User: This nanobody covers a patch of helix and loop on a DUF982 domain-containing protein from Rhizobiaceae. What does it touch there?

Target: MKAAEWSKVVWLEIGDGNPTRIRVSNSRQAAECLLERWSRKNNRAYKHAVMGCSRALKGLISDEIARIFLVEAAKQANYSFTVTKNENSVSKLEAEIAAITDQLLAAERAQISAH

Starting nanobody: QVQLQESGGGLVQPGGSLRLSCAASGSISSDNIMGWYRQTPGNQRELVATIFTGGITDYADSLKGRFTISRENAENTVYLQMNSLKPEDTAIYYCKYLDLGSDFYDDDYWGQGTQVTVSS

Advisor: It lies over the target's basic R44, R55 and K58, along with H48 and the hydrophobic M51, L60, I61, I65, I68 and F69. Every structure and binding outcome discussed here is a computed prediction, with nothing measured. Numbering runs sequentially along each chain, not by an antibody scheme.

User: Each design alters the incumbent, the best nanobody so far. Take I33L/L98I/D108S. In CDR1, I33 meets the target's I61; in CDR3, L98 rests against R55 and L60, and D108 grazes L60.

Advisor: Computed binding goes down. L33 and S108 keep the old contacts, but I98 trades the target's L60 for I61. The binder's D99 and D107 gain contacts with R55, while its D103 loses M51. Isoleucine branches closer to the backbone than leucine, which may shift the loop.

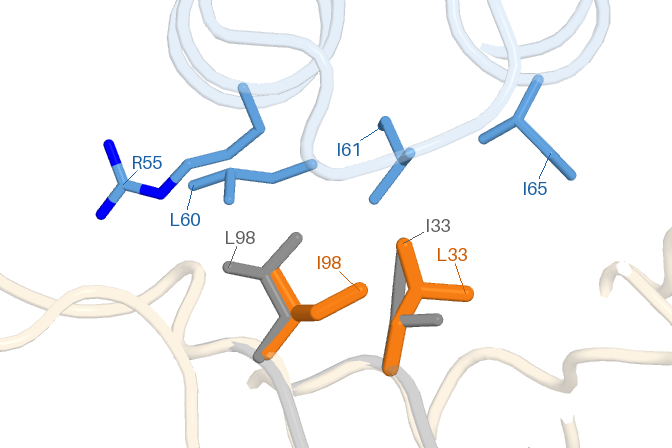
L98I and I33L near the target's R55, L60 and I61, with old side chains gray, new ones orange and target residues blue. Dashes in these pictures mark polar contacts in a single prediction; some don't hold up in repeat predictions, and the text doesn't count them.

User: What about F52Y/D99N? F52 in CDR2 sits against the target's H48 and F69, and D99 in CDR3 hydrogen-bonds to R55 through its backbone.

Advisor: Computed binding falls sharply, and no reliable pose emerges. The added hydroxyl may fit poorly, or the lost negative charge may matter beside an arginine.

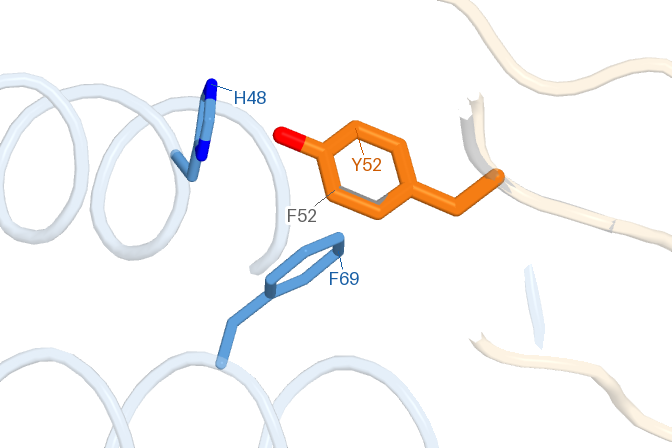
F52Y beside the target's H48 and F69.

User: And I33W/G101E? I33 touches the target's I61, while G101 in CDR3 has no steady partner.

Advisor: The drop in computed binding is large, leaving no trustworthy contacts to read. Tryptophan could crowd the site, and the loop may need glycine's backbone freedom.

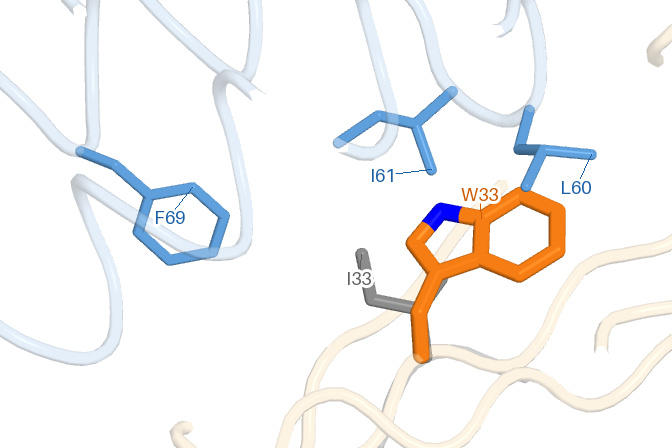
I33W with the target's L60, I61 and F69.

User: How does D58W/L100E/Y105A fare? D58 in CDR2 touches the target's I65. In CDR3, L100 nestles among M51, R55 and F69, and Y105's backbone bonds to R55.

Advisor: Computed binding goes far down, and the placement becomes uncertain. Putting a charge against methionine and phenylalanine is a plausible cost, though the other swaps could contribute.

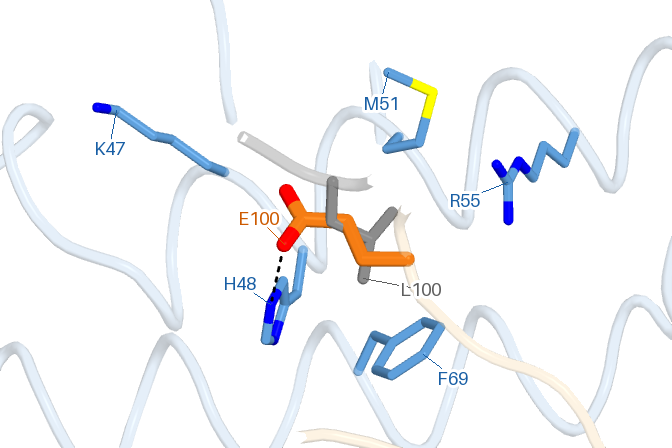
L100E among the target's M51, R55 and F69.

User: D99G/G101Y/S102T stays within CDR3. D99 and S102 make backbone hydrogen bonds to the target's R55, and G101 has no regular contact.

Advisor: This brings a steep fall in computed binding, with no dependable pose. Moving the glycine and adding bulk may reshape the stretch that holds R55.

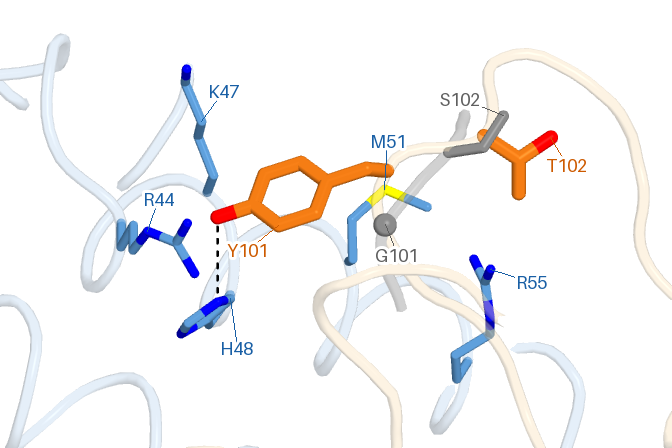
S102T and G101Y near the target's H48, M51 and R55.

User: Consider F52S/D58M/L100I. F52 contacts the target's H48 and F69, D58 contacts I65, and L100 contacts M51, R55 and F69.

Advisor: Computed binding drops heavily, and the model cannot settle on a complex. Losing a ring and reshaping the leucine may both loosen the fit around F69.

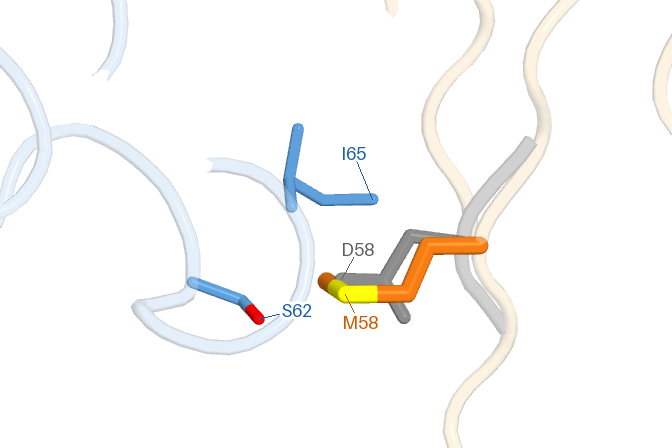
D58M beside the target's S62 and I65.

User: What happens with I33V/L98W/D103N? I33 meets the target's I61, L98 meets R55 and L60, and D103 in CDR3 meets M51.

Advisor: Down goes computed binding, by a wide margin and without a credible pose. Valine may leave a gap where tryptophan overfills the space nearby, but that is conjecture.

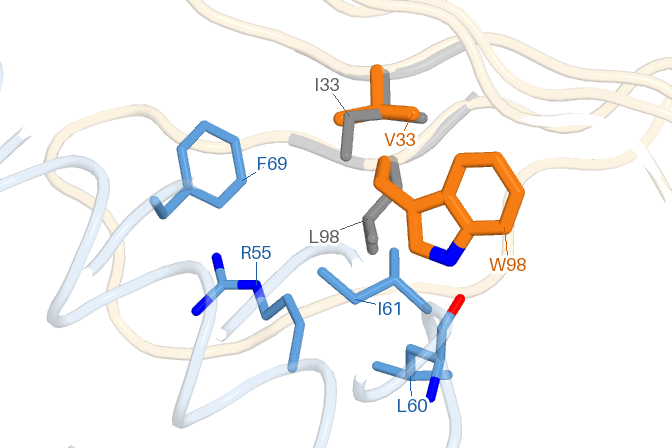
L98W and I33V near the target's R55, L60 and I61.

User: And I56V/S102P/D106F? I56 in CDR2 leans on the target's I68 and F69. In CDR3, S102's backbone bonds to R55, while D106 lies along R55 and forms a salt bridge with K58.

Advisor: Computed binding is much lower, with the pose unresolved. Phenylalanine cannot make that salt bridge, which is one likely cost.

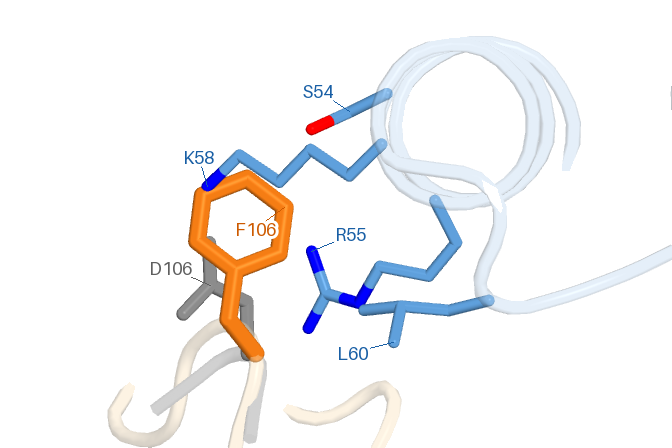
D106F beside the target's R55 and K58.

User: How about D31S/F52I/D99N? D31 in CDR1 has a salt bridge to the target's R44 and a hydrogen bond to H48. F52 touches H48 and F69, and D99's backbone holds R55.

Advisor: A large loss of computed binding follows, and no convincing arrangement appears. Removing acids that face a basic surface probably hurts, as may losing the ring.

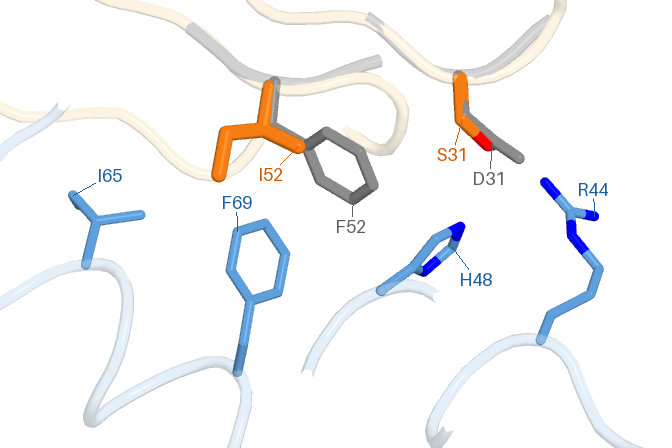
D31S and F52I near the target's R44, H48 and F69.

User: Take L98R/G101S/D106Y. L98 lies against the target's R55 and L60, G101 has no stable partner, and D106 pairs with K58.

Advisor: Computed binding plunges, and the docking is unreliable. The swaps put a positive charge near R55 and remove a negative one from K58, so repulsion may contribute.

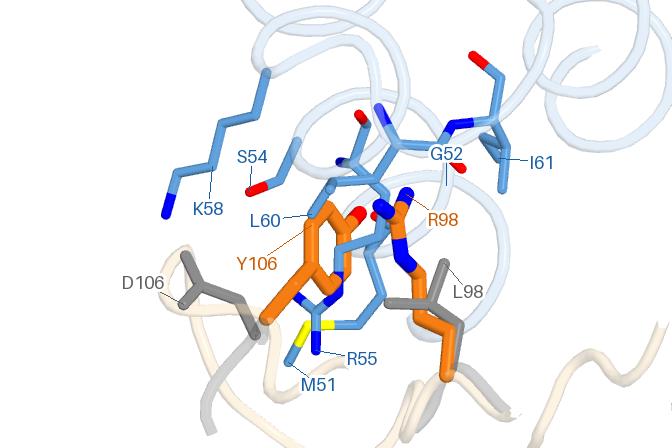
D106Y and L98R near the target's R55, K58 and L60.

User: What of D31Y/D58S/D106N? Those aspartates contact the target's R44 and H48, its I65, and its R55 and K58, respectively.

Advisor: Computed binding goes down a long way, again without a firm pose. Even asparagine, close to aspartate in shape, lacks the charge for a salt bridge, so lost charge pairing is a reasonable guess.

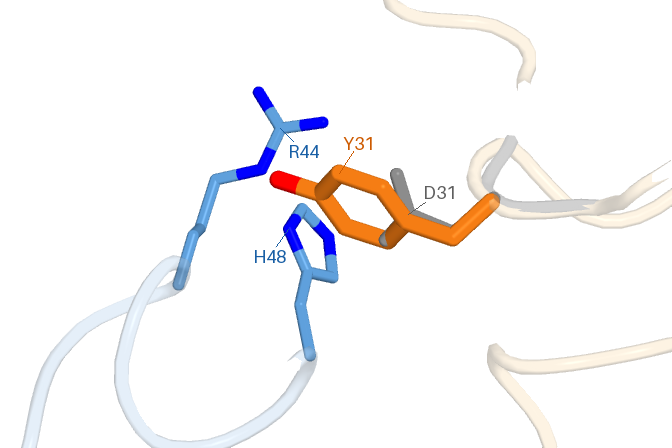
D31Y beside the target's R44 and H48.

User: And L98Y/L100S? Both leucines touch the target's R55; L98 also reaches L60, and L100 reaches M51 and F69.

Advisor: The design loses much of its computed binding and has no clear placement. Serine probably leaves hydrophobic surface uncovered, and tyrosine may be too large.

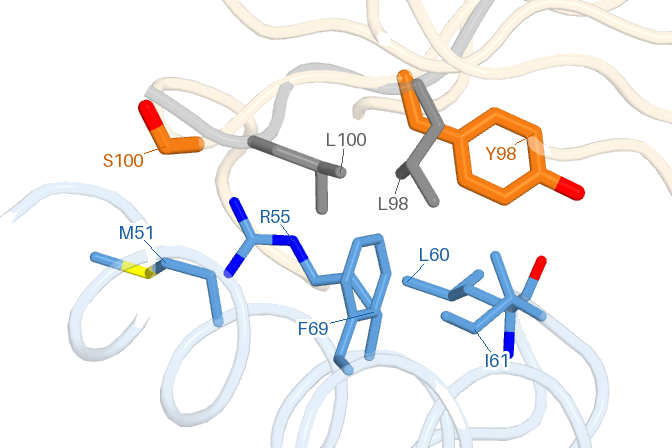
L100S and L98Y among the target's M51, R55, L60 and F69.

User: What does D99E/D108E do? D99's backbone bonds to the target's R55, and D108 just brushes L60.

Advisor: Computed binding goes up, making this the incumbent. Both glutamates keep the old contacts, while the binder's L100 loses F69, so the contacts do not explain the gain. Both swaps do preserve negative charge.

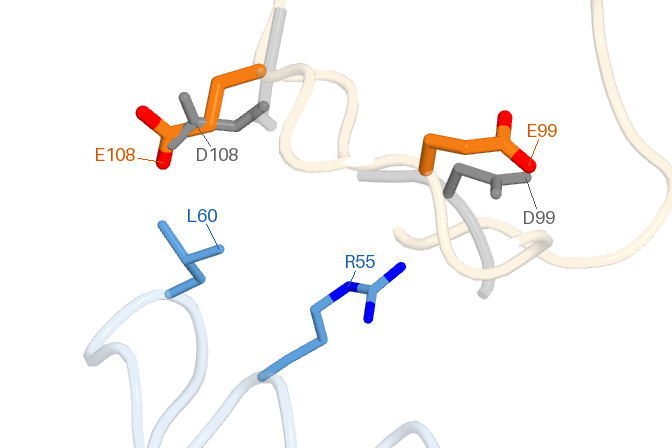
D99E and D108E with the target's R55 and L60.

User: Try L100M/S102P/Y105R on that background. L100 now rests on the target's R55, S102's backbone bonds to R55, and Y105 has no steady contact.

Advisor: Computed binding rises, and all three swaps carry forward. M100 reaches the target's M51, R55 and F69; P102 only skims M51, and R105 has no regular partner. Flexible, unbranched methionine may fill this site better than leucine, isoleucine or the polar replacements. S102P also appeared in a losing design, so it was evidently not a barrier in itself.

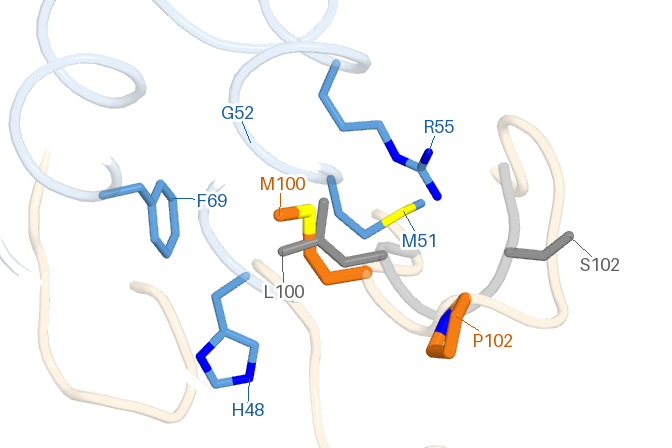
L100M and S102P near the target's M51, R55 and F69.

User: How about D58H/P102F/E108Y? D58 now hydrogen-bonds to the target's S62 and touches I65. P102 lightly meets M51, and E108 lightly meets L60.

Advisor: Computed binding declines, so the incumbent stays. H58 touches the target's S62, E64 and I65, F102 touches K47, V50 and M51, and Y108 rests on L60. However, the S62 hydrogen bond disappears and the binder's I56 loses I65. Broader contact may not repay those losses and the removal of acids.

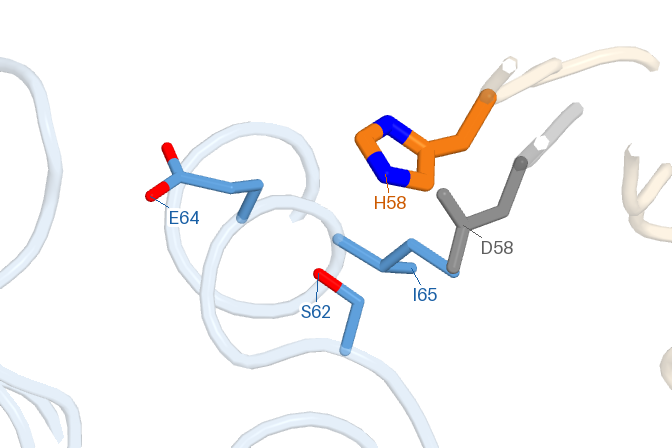
D58H beside the target's S62, E64 and I65.

User: And I28V/K96I/F104L? I28 in CDR1 and F104 in CDR3 have no steady contacts, while K96 in CDR3 hydrogen-bonds to the backbone of the target's L60.

Advisor: Here computed binding goes up, and this becomes the incumbent. L104 settles against the target's K47 and M51, I96 grazes L60, and V28 still has no steady partner. The binder's framework Y37 gains hydrogen bonds to the backbone of G59 and L60, and its I33 gains F69, though M100 loses R55. Y37 may take over the lysine's role while L104 adds hydrophobic cover, but neither effect is isolated.

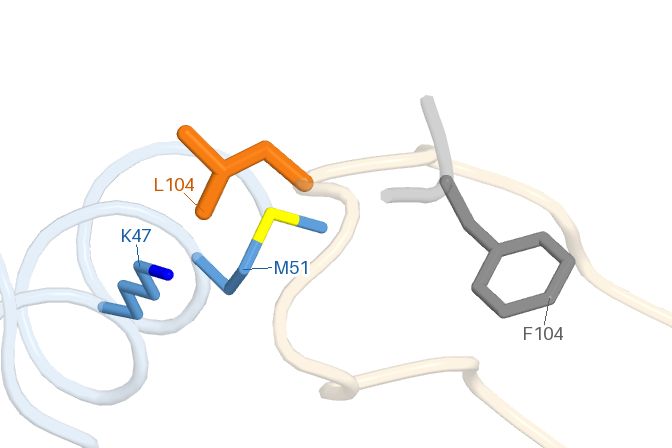
F104L beside the target's K47 and M51.

User: What about I33M/F52Q/G101L? I33 touches the target's I61 and F69, F52 touches H48 and F69, and G101 brushes M51.

Advisor: Computed binding goes down sharply. M33 keeps both partners, Q52 retains only F69, and L101 grazes R44. The binder's I56 loses I65, I68 and F69, despite new contacts from P102 to M51 and D107 to R55. Losing the ring may unseat CDR2 from the hydrophobic patch.

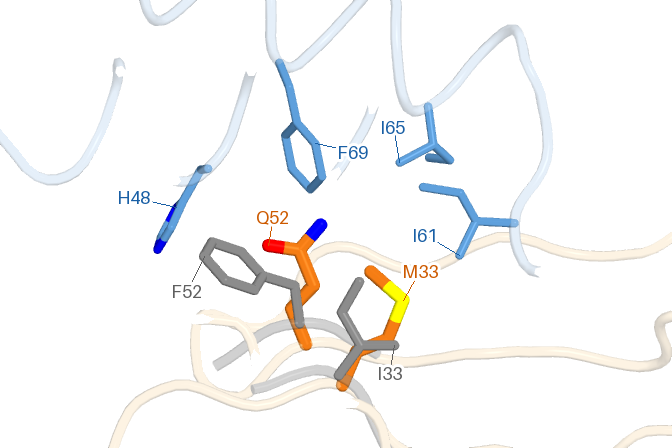
I33M and F52Q near the target's H48, I61 and F69.

User: Which design comes out best overall?

Advisor: It is I28V/K96I/D99E/L100M/S102P/F104L/Y105R/D108E, with computed binding far above the start and a confidently predicted interface.

Its sequence: QVQLQESGGGLVQPGGSLRLSCAASGSVSSDNIMGWYRQTPGNQRELVATIFTGGITDYADSLKGRFTISRENAENTVYLQMNSLKPEDTAIYYCIYLEMGPDLRDDEYWGQGTQVTVSS

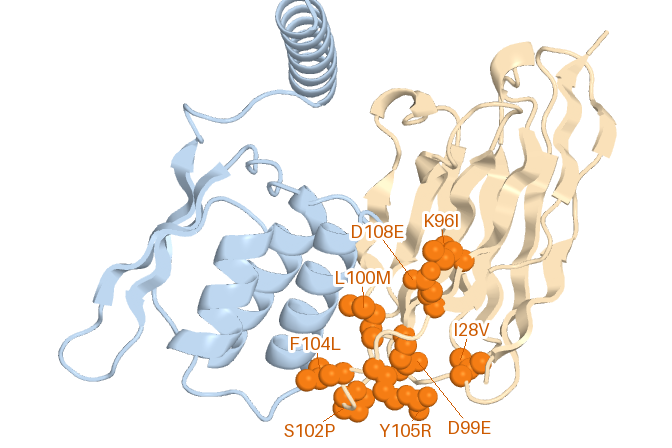
The whole final complex, with the target pale blue, the binder pale orange and side chains that differ from the start as orange spheres.

User: So what does this target want from a binder?

Advisor: The predictions favor a closely fitted hydrophobic center with acids around it. The binder's I33, F52, I56 and M100 gather around the target's F69, while L98 covers R55 and L60, and L104 covers K47 and M51. Phenylalanine suits position 52, flexible methionine suits 100, and medium aliphatic side chains suit the rest.

On the polar side, the binder's D31 pairs with R44, D106 pairs with K58, and D58 hydrogen-bonds to S62. The backbones of E99, D106 and D107 hold the target's R55, and Y37 bonds to its loop backbone.

The predictions argue against removing those acids, placing bulky rings at 33 or 98, putting polar residues at 100, or replacing F52 or G101. Because swaps always came in groups, these preferences are inferences, and no single swap is shown to cause a gain or loss.